# Fitting a nanobody to the pocket of a peptidylprolyl isomerase

The site on this peptidylprolyl isomerase poses a problem of mixed chemistry: a pocket lined with aromatic and aliphatic side chains lies between a charged rim and a proline-rich loop. A binder has to cover the nonpolar surface while finding partners for the polar groups that it shields from water.

Target sequence: MGVTVETLSPGDGVSFPRKGDTVQMHYVGTLKADGSKFDSSRDRNKPFVTQIGVGKVIRGWDEGVPQLSLGQKAILTCTPDYAYGAGGYPPVIPPNSTLCFEVELLKIN

Starting nanobody (VHH): QWQLVESGGGLVQAGGSLRLSCTASGRLTNTDNMGWYRQTAGNEREWVAFIGLLGRLKYADSVKGRFTISRDNAKNTVYLQMNSLKPEDTAVYYCARLGGDLAGRDLEDYWGQGTPVTVSS

In silico complex, binder last:
């Protein structure tokens, strides 16, 4: 399984992003290996806005975020092939990193 | 668009020091991921030093203890202090802003034009 979704707080249970939708998200990203934070939209005080399901984000988000309903908070755990793979994004993301994202789906479209 | 302009390169004798500067057109904050890279002829560009979210610092093993990255957000400038220089440090040095939210696939990195450094033996 390339991405797993663990609910921290339920969403509305009815409004889910579809392919091509624009979502607004908060996230905190950590490396699974040592728990260190590599990025955070919350630290920037700026939600991340992106299209989902169209390859603009890592595969773990493209497949994981559509499983969230509006307002849901969850942990997405993305295997390397669903994240930045063997290459990583040095020096921020080492090669072959499993990434954890604590996410919140703030808005759909 | 972000523009980065490096300066401070030049010719220096082994054991000497140089301080490189990188001035950004966009406003730098403590959340920007900035780095210095270097490239020798015929080789791929290699990462040297990094300053990122909340002041997180990283250095390549080859420069650890000799190079120091810092930033001055009031001046929109990132610095690389290079001490105890060796001939193998000879390269073109590039400043980079590593872009985007790190859930994105097509991250928008911005690069300067480079500043050459030659370390003579």
């Amino acid at each position: 399984m390339g991405v797993t979704v663990e609910t921290l707080s339920p969403g509305d249970g009815v409004s889910f992003p579809r392919k091509g939708d624009t979502v607004q998200m908060h996230y905190v990203g950590t490396l699974k290996a040592d728990g260190s934070k590599f990025d955070s939209s919350r630290d920037r005080n700026k939600p991340f806005v992106t299209q989902i399901g169209v390859g603009k984000v890592i595969r773990g988000w493209d497949e994981g975020v559509p499983q969230l309903s509006l307002g849901q908070k969850a942990i997405l755990t993305c295997t390397p092939d669903y994240a930045y793979g063997a290459g990583g994004y040095p020096p921020v993301i080492p090669p072959n990193s499993t990434l954890c994202f604590e996410v919140e789906l703030l808005k759909i479209n | 668009q972000w523009q980065l302009v490096e300066s401070g390169g030049g010719l220096v004798q082994a054991g000497g020091s140089l301080r490189l500067s990188c001035t950004a057109s966009g406003r730098l904050t403590n959340t920007d991921n900035m780095g210095w890279y270097r490239q020798t002829a015929g080789n791929e560009r290699e990462w040297v030093a990094f300053i990122g979210l909340l002041g997180r610092l990283k250095y390549a093993d080859s420069v650890k203890g000799r190079f120091t990255i810092s930033r001055d957000n009031a001046k929109n400038t990132v610095y690389l202090q290079m001490n105890s220089l060796k001939p193998e440090d000879t390269a073109v040095y590039y400043c980079a802003r590593l872009g985007g939210d790190l859930a994105g696939r097509d991250l928008e990195d911005y690069w300067g034009q480079g500043t050459p450094v030659t370390v003579s033996s």

All structures and effects on binding described here are computed, and none has been checked by experiment. Residues are numbered sequentially along each chain, without an antibody numbering scheme.

In the starting model, the binder's CDR3 reaches into the pocket, while CDR1, CDR2 and framework Trp47 meet its edges. Each trial is compared with the parent sequence, meaning the best design up to that point.

## Trial 1: L102V

Leu102 in the binder's CDR3 rests against target Phe38, Asp39, Tyr89 and Val92, and its backbone hydrogen-bonds to Asp39. Shortening it to valine is predicted to be very harmful. The variant has no reliably modeled pose, so its contacts are unknown, but valine may be too short to span this nonpolar surface.

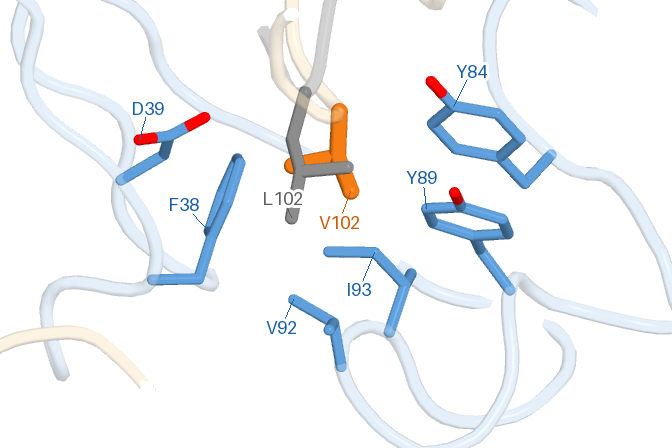
L102V is shown with the old side chain in gray, the new one in orange, and target Phe38, Asp39, Tyr84, Tyr89, Val92 and Ile93 in blue. Dashes in these pictures mark polar contacts in a single prediction; only those that persist from model to model count as bonds in the text.

## Trial 2: L107E

Glutamate replaces the binder's Leu107, a CDR3 residue lying against target Tyr84 and Tyr89. The substitution is predicted to destabilize the complex severely. No dependable pose emerges, and the likely problem is the cost of burying a carboxylate against two aromatic rings.

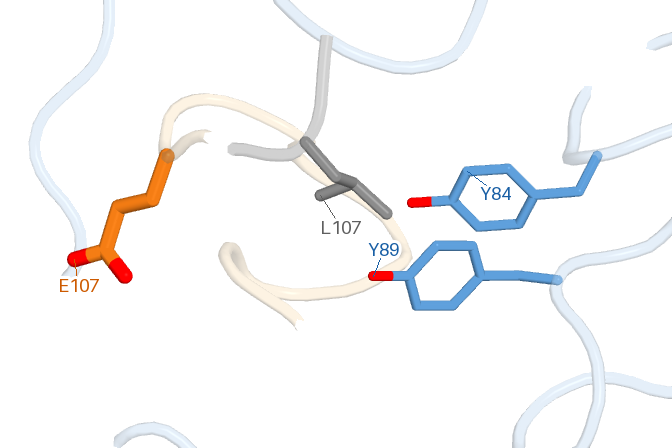
L107E is overlaid on the parent's pose beside target Tyr84 and Tyr89.

## Trial 3: F50I

Phe50 in the binder's CDR2 covers target Pro91 and Val92. Isoleucine here is predicted to be highly harmful, and the binder's placement becomes uncertain. Aromatic faces pair well with proline rings, so a branched side chain may be a poor substitute despite being hydrophobic.

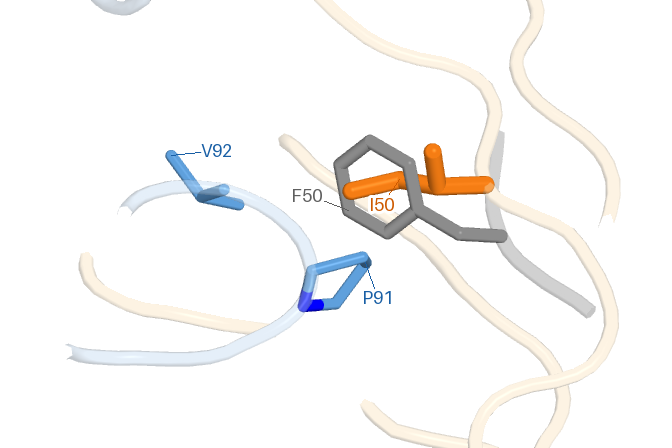
F50I is shown with target Pro91 and Val92.

## Trial 4: A103G

The binder's Ala103, in CDR3, touches target Trp61 and Phe101, while its backbone hydrogen-bonds to target Tyr84 and the backbone of Ile58. A change to glycine is predicted to destabilize the complex. The new contacts cannot be assigned with confidence, but removing the methyl group probably leaves empty space and loosens the loop.

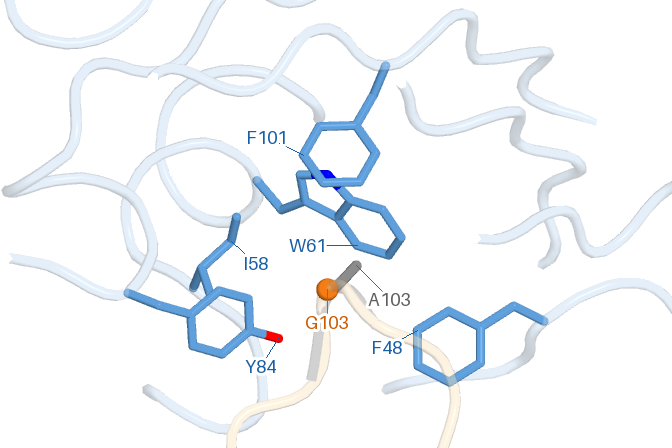
A103G appears among target Phe48, Ile58, Trp61, Tyr84 and Phe101.

## Trial 5: A103V

The same binder alanine, next to target Trp61 and Phe101, now becomes valine. This is predicted to be helpful, and A103V enters the parent sequence.

Valine keeps those contacts and both backbone hydrogen bonds, and also reaches target Tyr27, Phe48 and Val57. Nearby, binder Arg105 gains contact with target Gly55, while binder Asp101 loses its packing and hydrogen bond with target Tyr27. Fuller occupation of the pocket plausibly outweighs that loss.

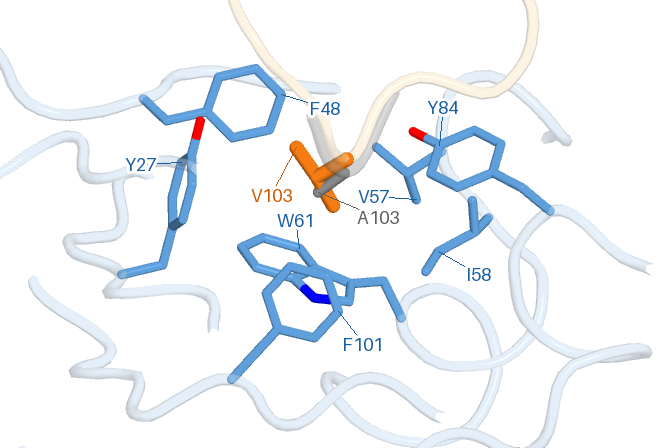
A103V is drawn with target Tyr27, Phe48, Val57, Trp61 and Phe101.

## Trial 6: L102I

Binder Leu102, which contacts target Phe38, Asp39, Tyr89 and Val92, is exchanged for its isomer isoleucine. The substitution is predicted to stabilize the complex and is carried forward.

Ile102 retains the old interactions and adds target Tyr84 and Ile93, and binder Asn33 now meets target Val92. Since valine also branches next to the backbone yet fares badly, the benefit seems to require both this shape and the fourth carbon.

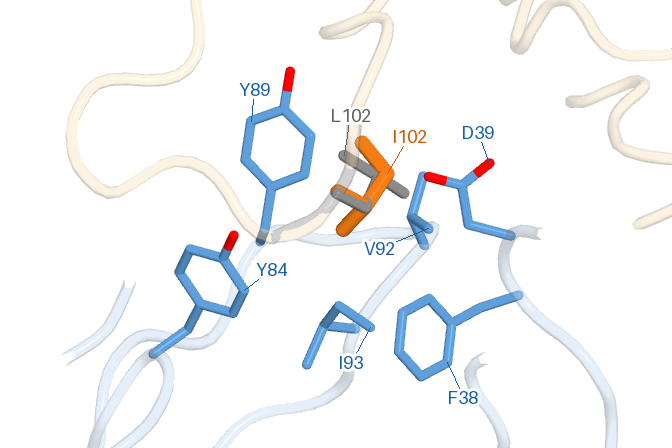
L102I is shown among target Phe38, Asp39, Tyr84, Tyr89, Val92 and Ile93.

## Trial 7: L98I

The binder's Leu98, in CDR3, leans on target Tyr89. Here the switch to isoleucine is predicted to be harmful. Ile98 still touches that tyrosine, so the contacts do not explain the result.

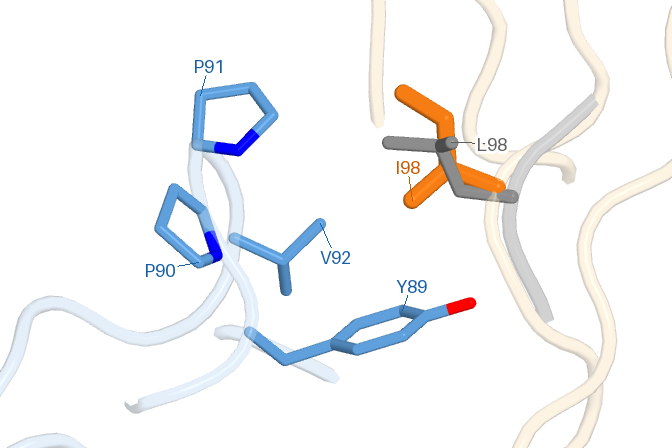
L98I appears beside target Tyr89, Pro90, Pro91 and Val92.

## Trial 8: V103A

With Ile102 in place, binder Val103 returns to alanine where it touches target Tyr27, Phe48, Val57, Trp61 and Phe101. The reversal is predicted to destabilize the complex greatly and yields no trustworthy pose. In this parent sequence, valine's two extra methyl groups appear important for seating the loop.

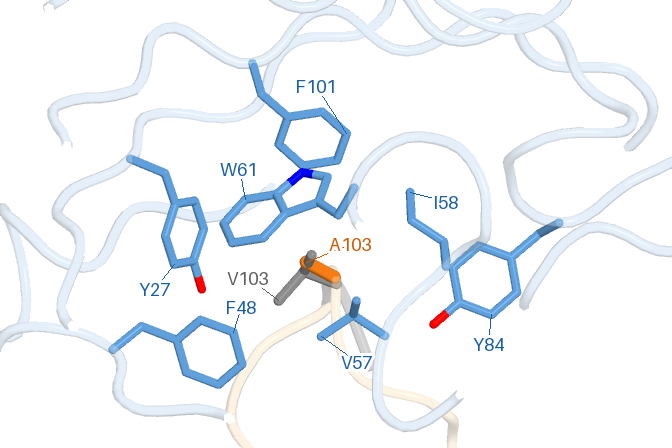
V103A is shown with target Tyr27, Phe48, Val57, Trp61 and Phe101.

## Trial 9: T31R

Thr31 in the binder's CDR1 lies against target Asp43 and Arg44 in the current model. Arginine in its place is predicted to be very harmful.

Arg31 keeps contact with target Arg44 and hydrogen-bonds to the backbone of Asp43, and binder Asp101 regains its bond to target Tyr27. Repulsion between the two arginines may cost more than these bonds return.

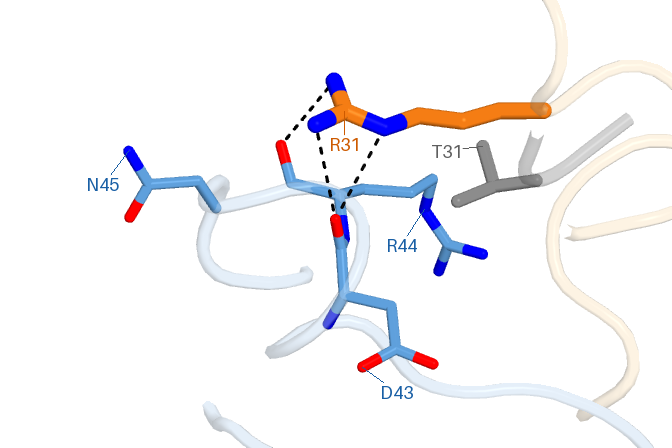
T31R is drawn next to target Asp43, Arg44 and Asn45.

## Trial 10: R56K/G104Y

Two binder residues change together. Arg56 in CDR2, which only grazes target Ser36, Lys37 and Phe38, becomes lysine, and Gly104 in CDR3, whose backbone hydrogen-bonds to target Tyr84, becomes tyrosine. The pair is predicted to stabilize the complex, and both join the parent sequence.

Tyr104 keeps the backbone bond and adds packing against target Phe48, whereas Lys56 merely brushes target Ser36 and Lys37. Binder Asp101 recovers its bond to target Tyr27, but binder Ile102 and Val103 lose touch with target Val92 and Phe101, respectively. The new aromatic contact is a plausible source of the gain, although neither substitution is tested alone.

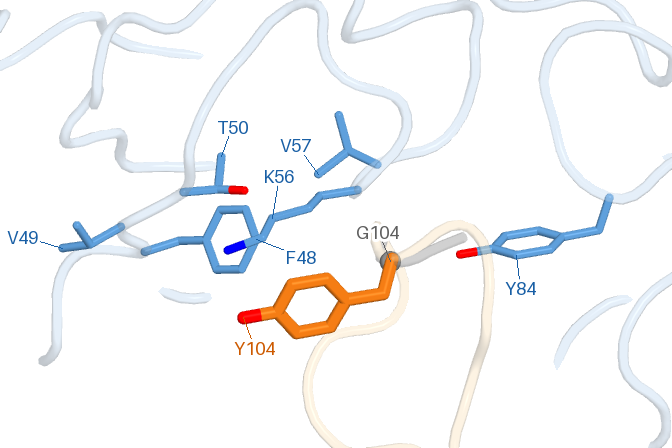
G104Y is shown with target Phe48, Val49, Thr50, Lys56, Val57 and Tyr84.

## Trial 11: N33Y

Tyrosine replaces the binder's Asn33, a CDR1 residue touching target Val92. The change is predicted to be harmful. Tyr33 hydrogen-bonds to target Asp39 and the backbone of Phe38 but leaves Val92, and binder Thr31 parts from target Asp43. The larger ring may disturb the fit along the rim.

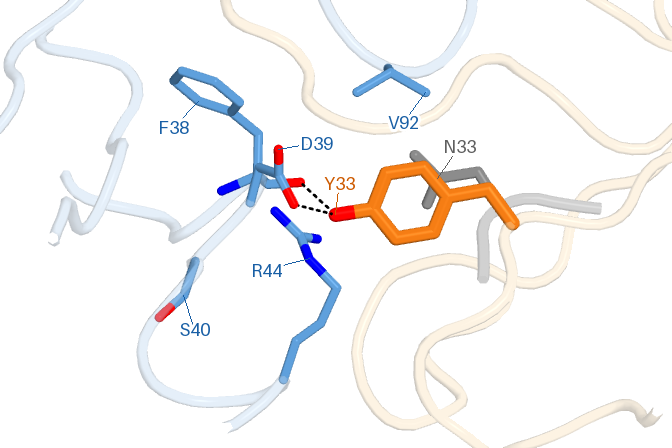
N33Y appears with target Phe38, Asp39, Ser40, Arg44 and Val92.

## Trial 12: L53E

Leu53 in the binder's CDR2 sits against target Lys37 and Asp39. Glutamate at this position is predicted to destabilize the complex strongly.

Glu53 forms a salt bridge with target Arg44 but also lies near target Asp39 and Asp43, and binder Thr31 loses its contact with the latter. Repulsion from two carboxylates probably overwhelms the one favorable pairing.

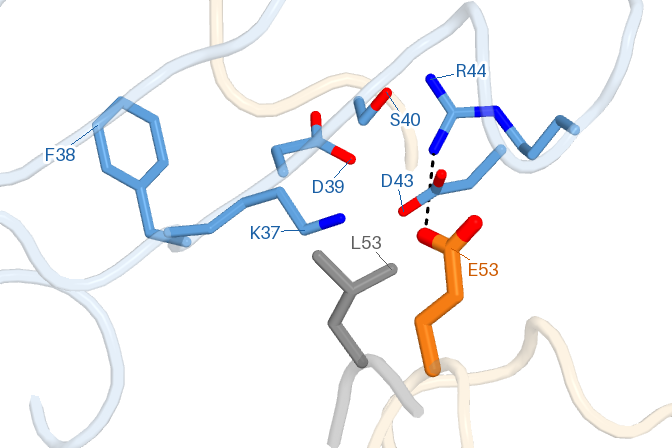
L53E is drawn among target Lys37, Asp39, Asp43 and Arg44.

## Trial 13: V103A

Binder Val103, now touching target Tyr27, Phe48, Val57 and Trp61, is trimmed to alanine in a parent sequence that carries R56K/G104Y. The substitution is predicted to be harmless, with no clear gain, so valine stays.

Ala103 holds both backbone hydrogen bonds and still meets target Phe48 and Trp61. The contrast with trial 8 suggests that the added pair, perhaps through neighboring Tyr104, makes the loop less dependent on valine.

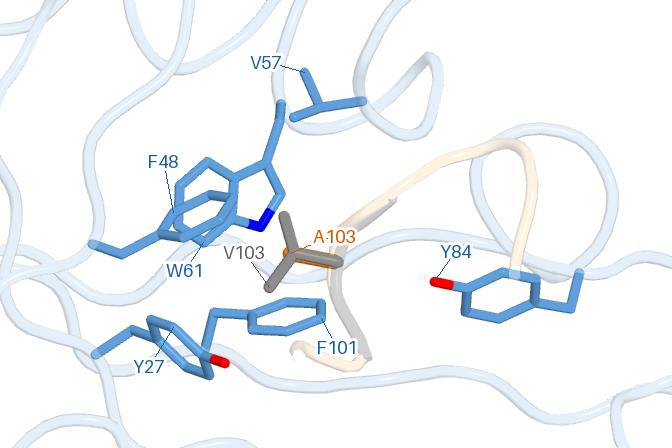
V103A appears among target Tyr27, Phe48, Val57, Trp61 and Tyr84.

## Trial 14: L53W

Tryptophan takes the place of binder Leu53, beside target Lys37 and Asp39. This is predicted to be highly harmful.

Trp53 keeps target Lys37 but trades Asp39 for packing and a hydrogen bond with Asp43, which binder Thr31 no longer touches. The indole may be too bulky here. Together with L53E, this suggests a preference for a neutral side chain of moderate size.

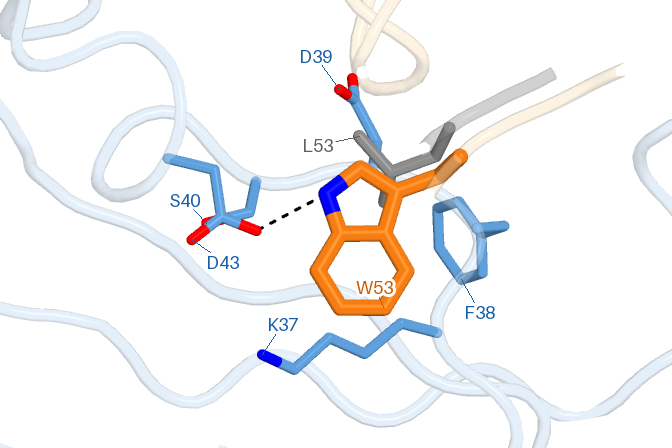
L53W is shown beside target Lys37, Asp39 and Asp43.

## Trial 15: Y104N

Binder Tyr104 contacts target Phe48 and bonds through its backbone to target Tyr84. Replacing it with asparagine is predicted to destabilize the complex sharply.

Asn104 still touches Phe48 but lacks the backbone bond. Binder Val103 loses target Tyr27 and Val57, while binder Ile102 exchanges packing on target Tyr84 for a backbone hydrogen bond. Despite new packing of binder Asp101 on target Tyr27 and binder Ile102 on target Val92, the small polar residue seems to seat the loop less well.

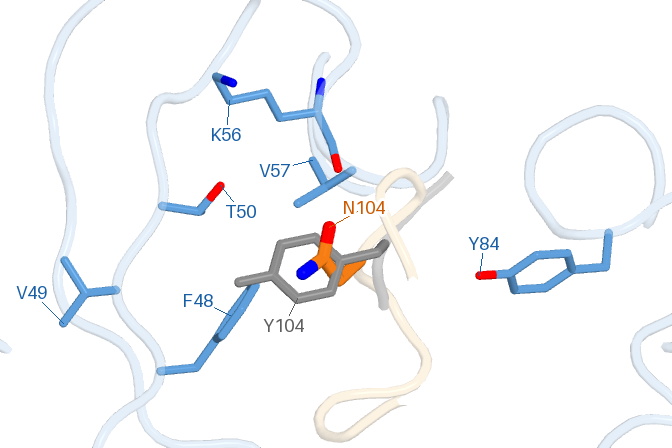
Y104N is drawn with target Phe48, Val57 and Tyr84.

## Trial 16: T31Y/Y104I

Binder Thr31, against target Asp43 and Arg44, becomes tyrosine, while binder Tyr104, against target Phe48, becomes isoleucine. Together they are predicted to leave stability about unchanged, and the parent sequence is retained.

Tyr31 keeps both contacts and hydrogen-bonds to the backbone of target Asp43. Ile104 preserves the Phe48 contact and the backbone bond to target Tyr84, and binder Val103 regains target Phe101. Position 104 may need nonpolar bulk more than a ring, although opposing effects of the two substitutions could cancel.

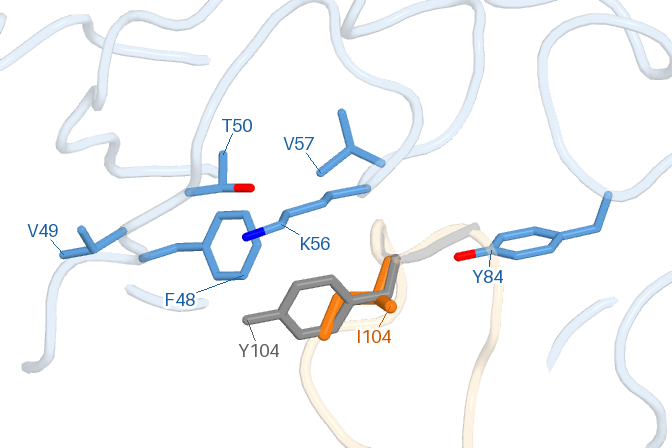
Y104I appears with target Phe48, Val57 and Tyr84.

## The resulting design and what the target favors

The best design is the one from trial 10, carrying R56K/L102I/A103V/G104Y. Its pose is modeled with confidence, and its complex is predicted to be much more stable than the starting one.

Final sequence: QWQLVESGGGLVQAGGSLRLSCTASGRLTNTDNMGWYRQTAGNEREWVAFIGLLGKLKYADSVKGRFTISRDNAKNTVYLQMNSLKPEDTAVYYCARLGGDIVYRDLEDYWGQGTPVTVSS

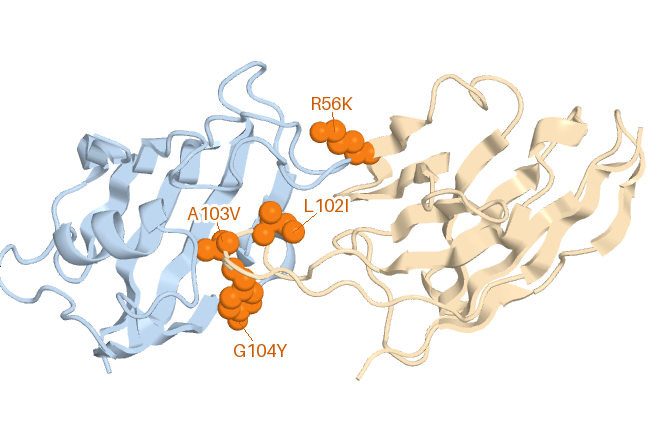
The whole final complex is shown with the target in pale blue, the binder in pale orange and the side chains that differ from the start as orange spheres.

The predictions favor a hydrophobic CDR3 tip held by backbone hydrogen bonds to target Asp39, Ile58 and Tyr84. On the binder, that means isoleucine at 102, valine at 103 and a substantial, largely nonpolar residue at 104, either tyrosine or possibly isoleucine. Alanine matches valine at 103 only once R56K/G104Y is present. Around the tip, the models favor keeping the binder's aromatic Phe50 on target Pro91, its Leu98 and Leu107 on target Tyr89, and its Leu53 and Asn33 at the rim.

The predictions disfavor shortening binder residue 102 or placing glycine at 103, asparagine at 104, glutamate at 53 or 107, or arginine at 31. Large aromatic residues at 33 and 53 also fare poorly, even though they add hydrogen bonds. Against this target, a close nonpolar fit in the pocket is expected to do more for binding than extra polar contacts on the rim.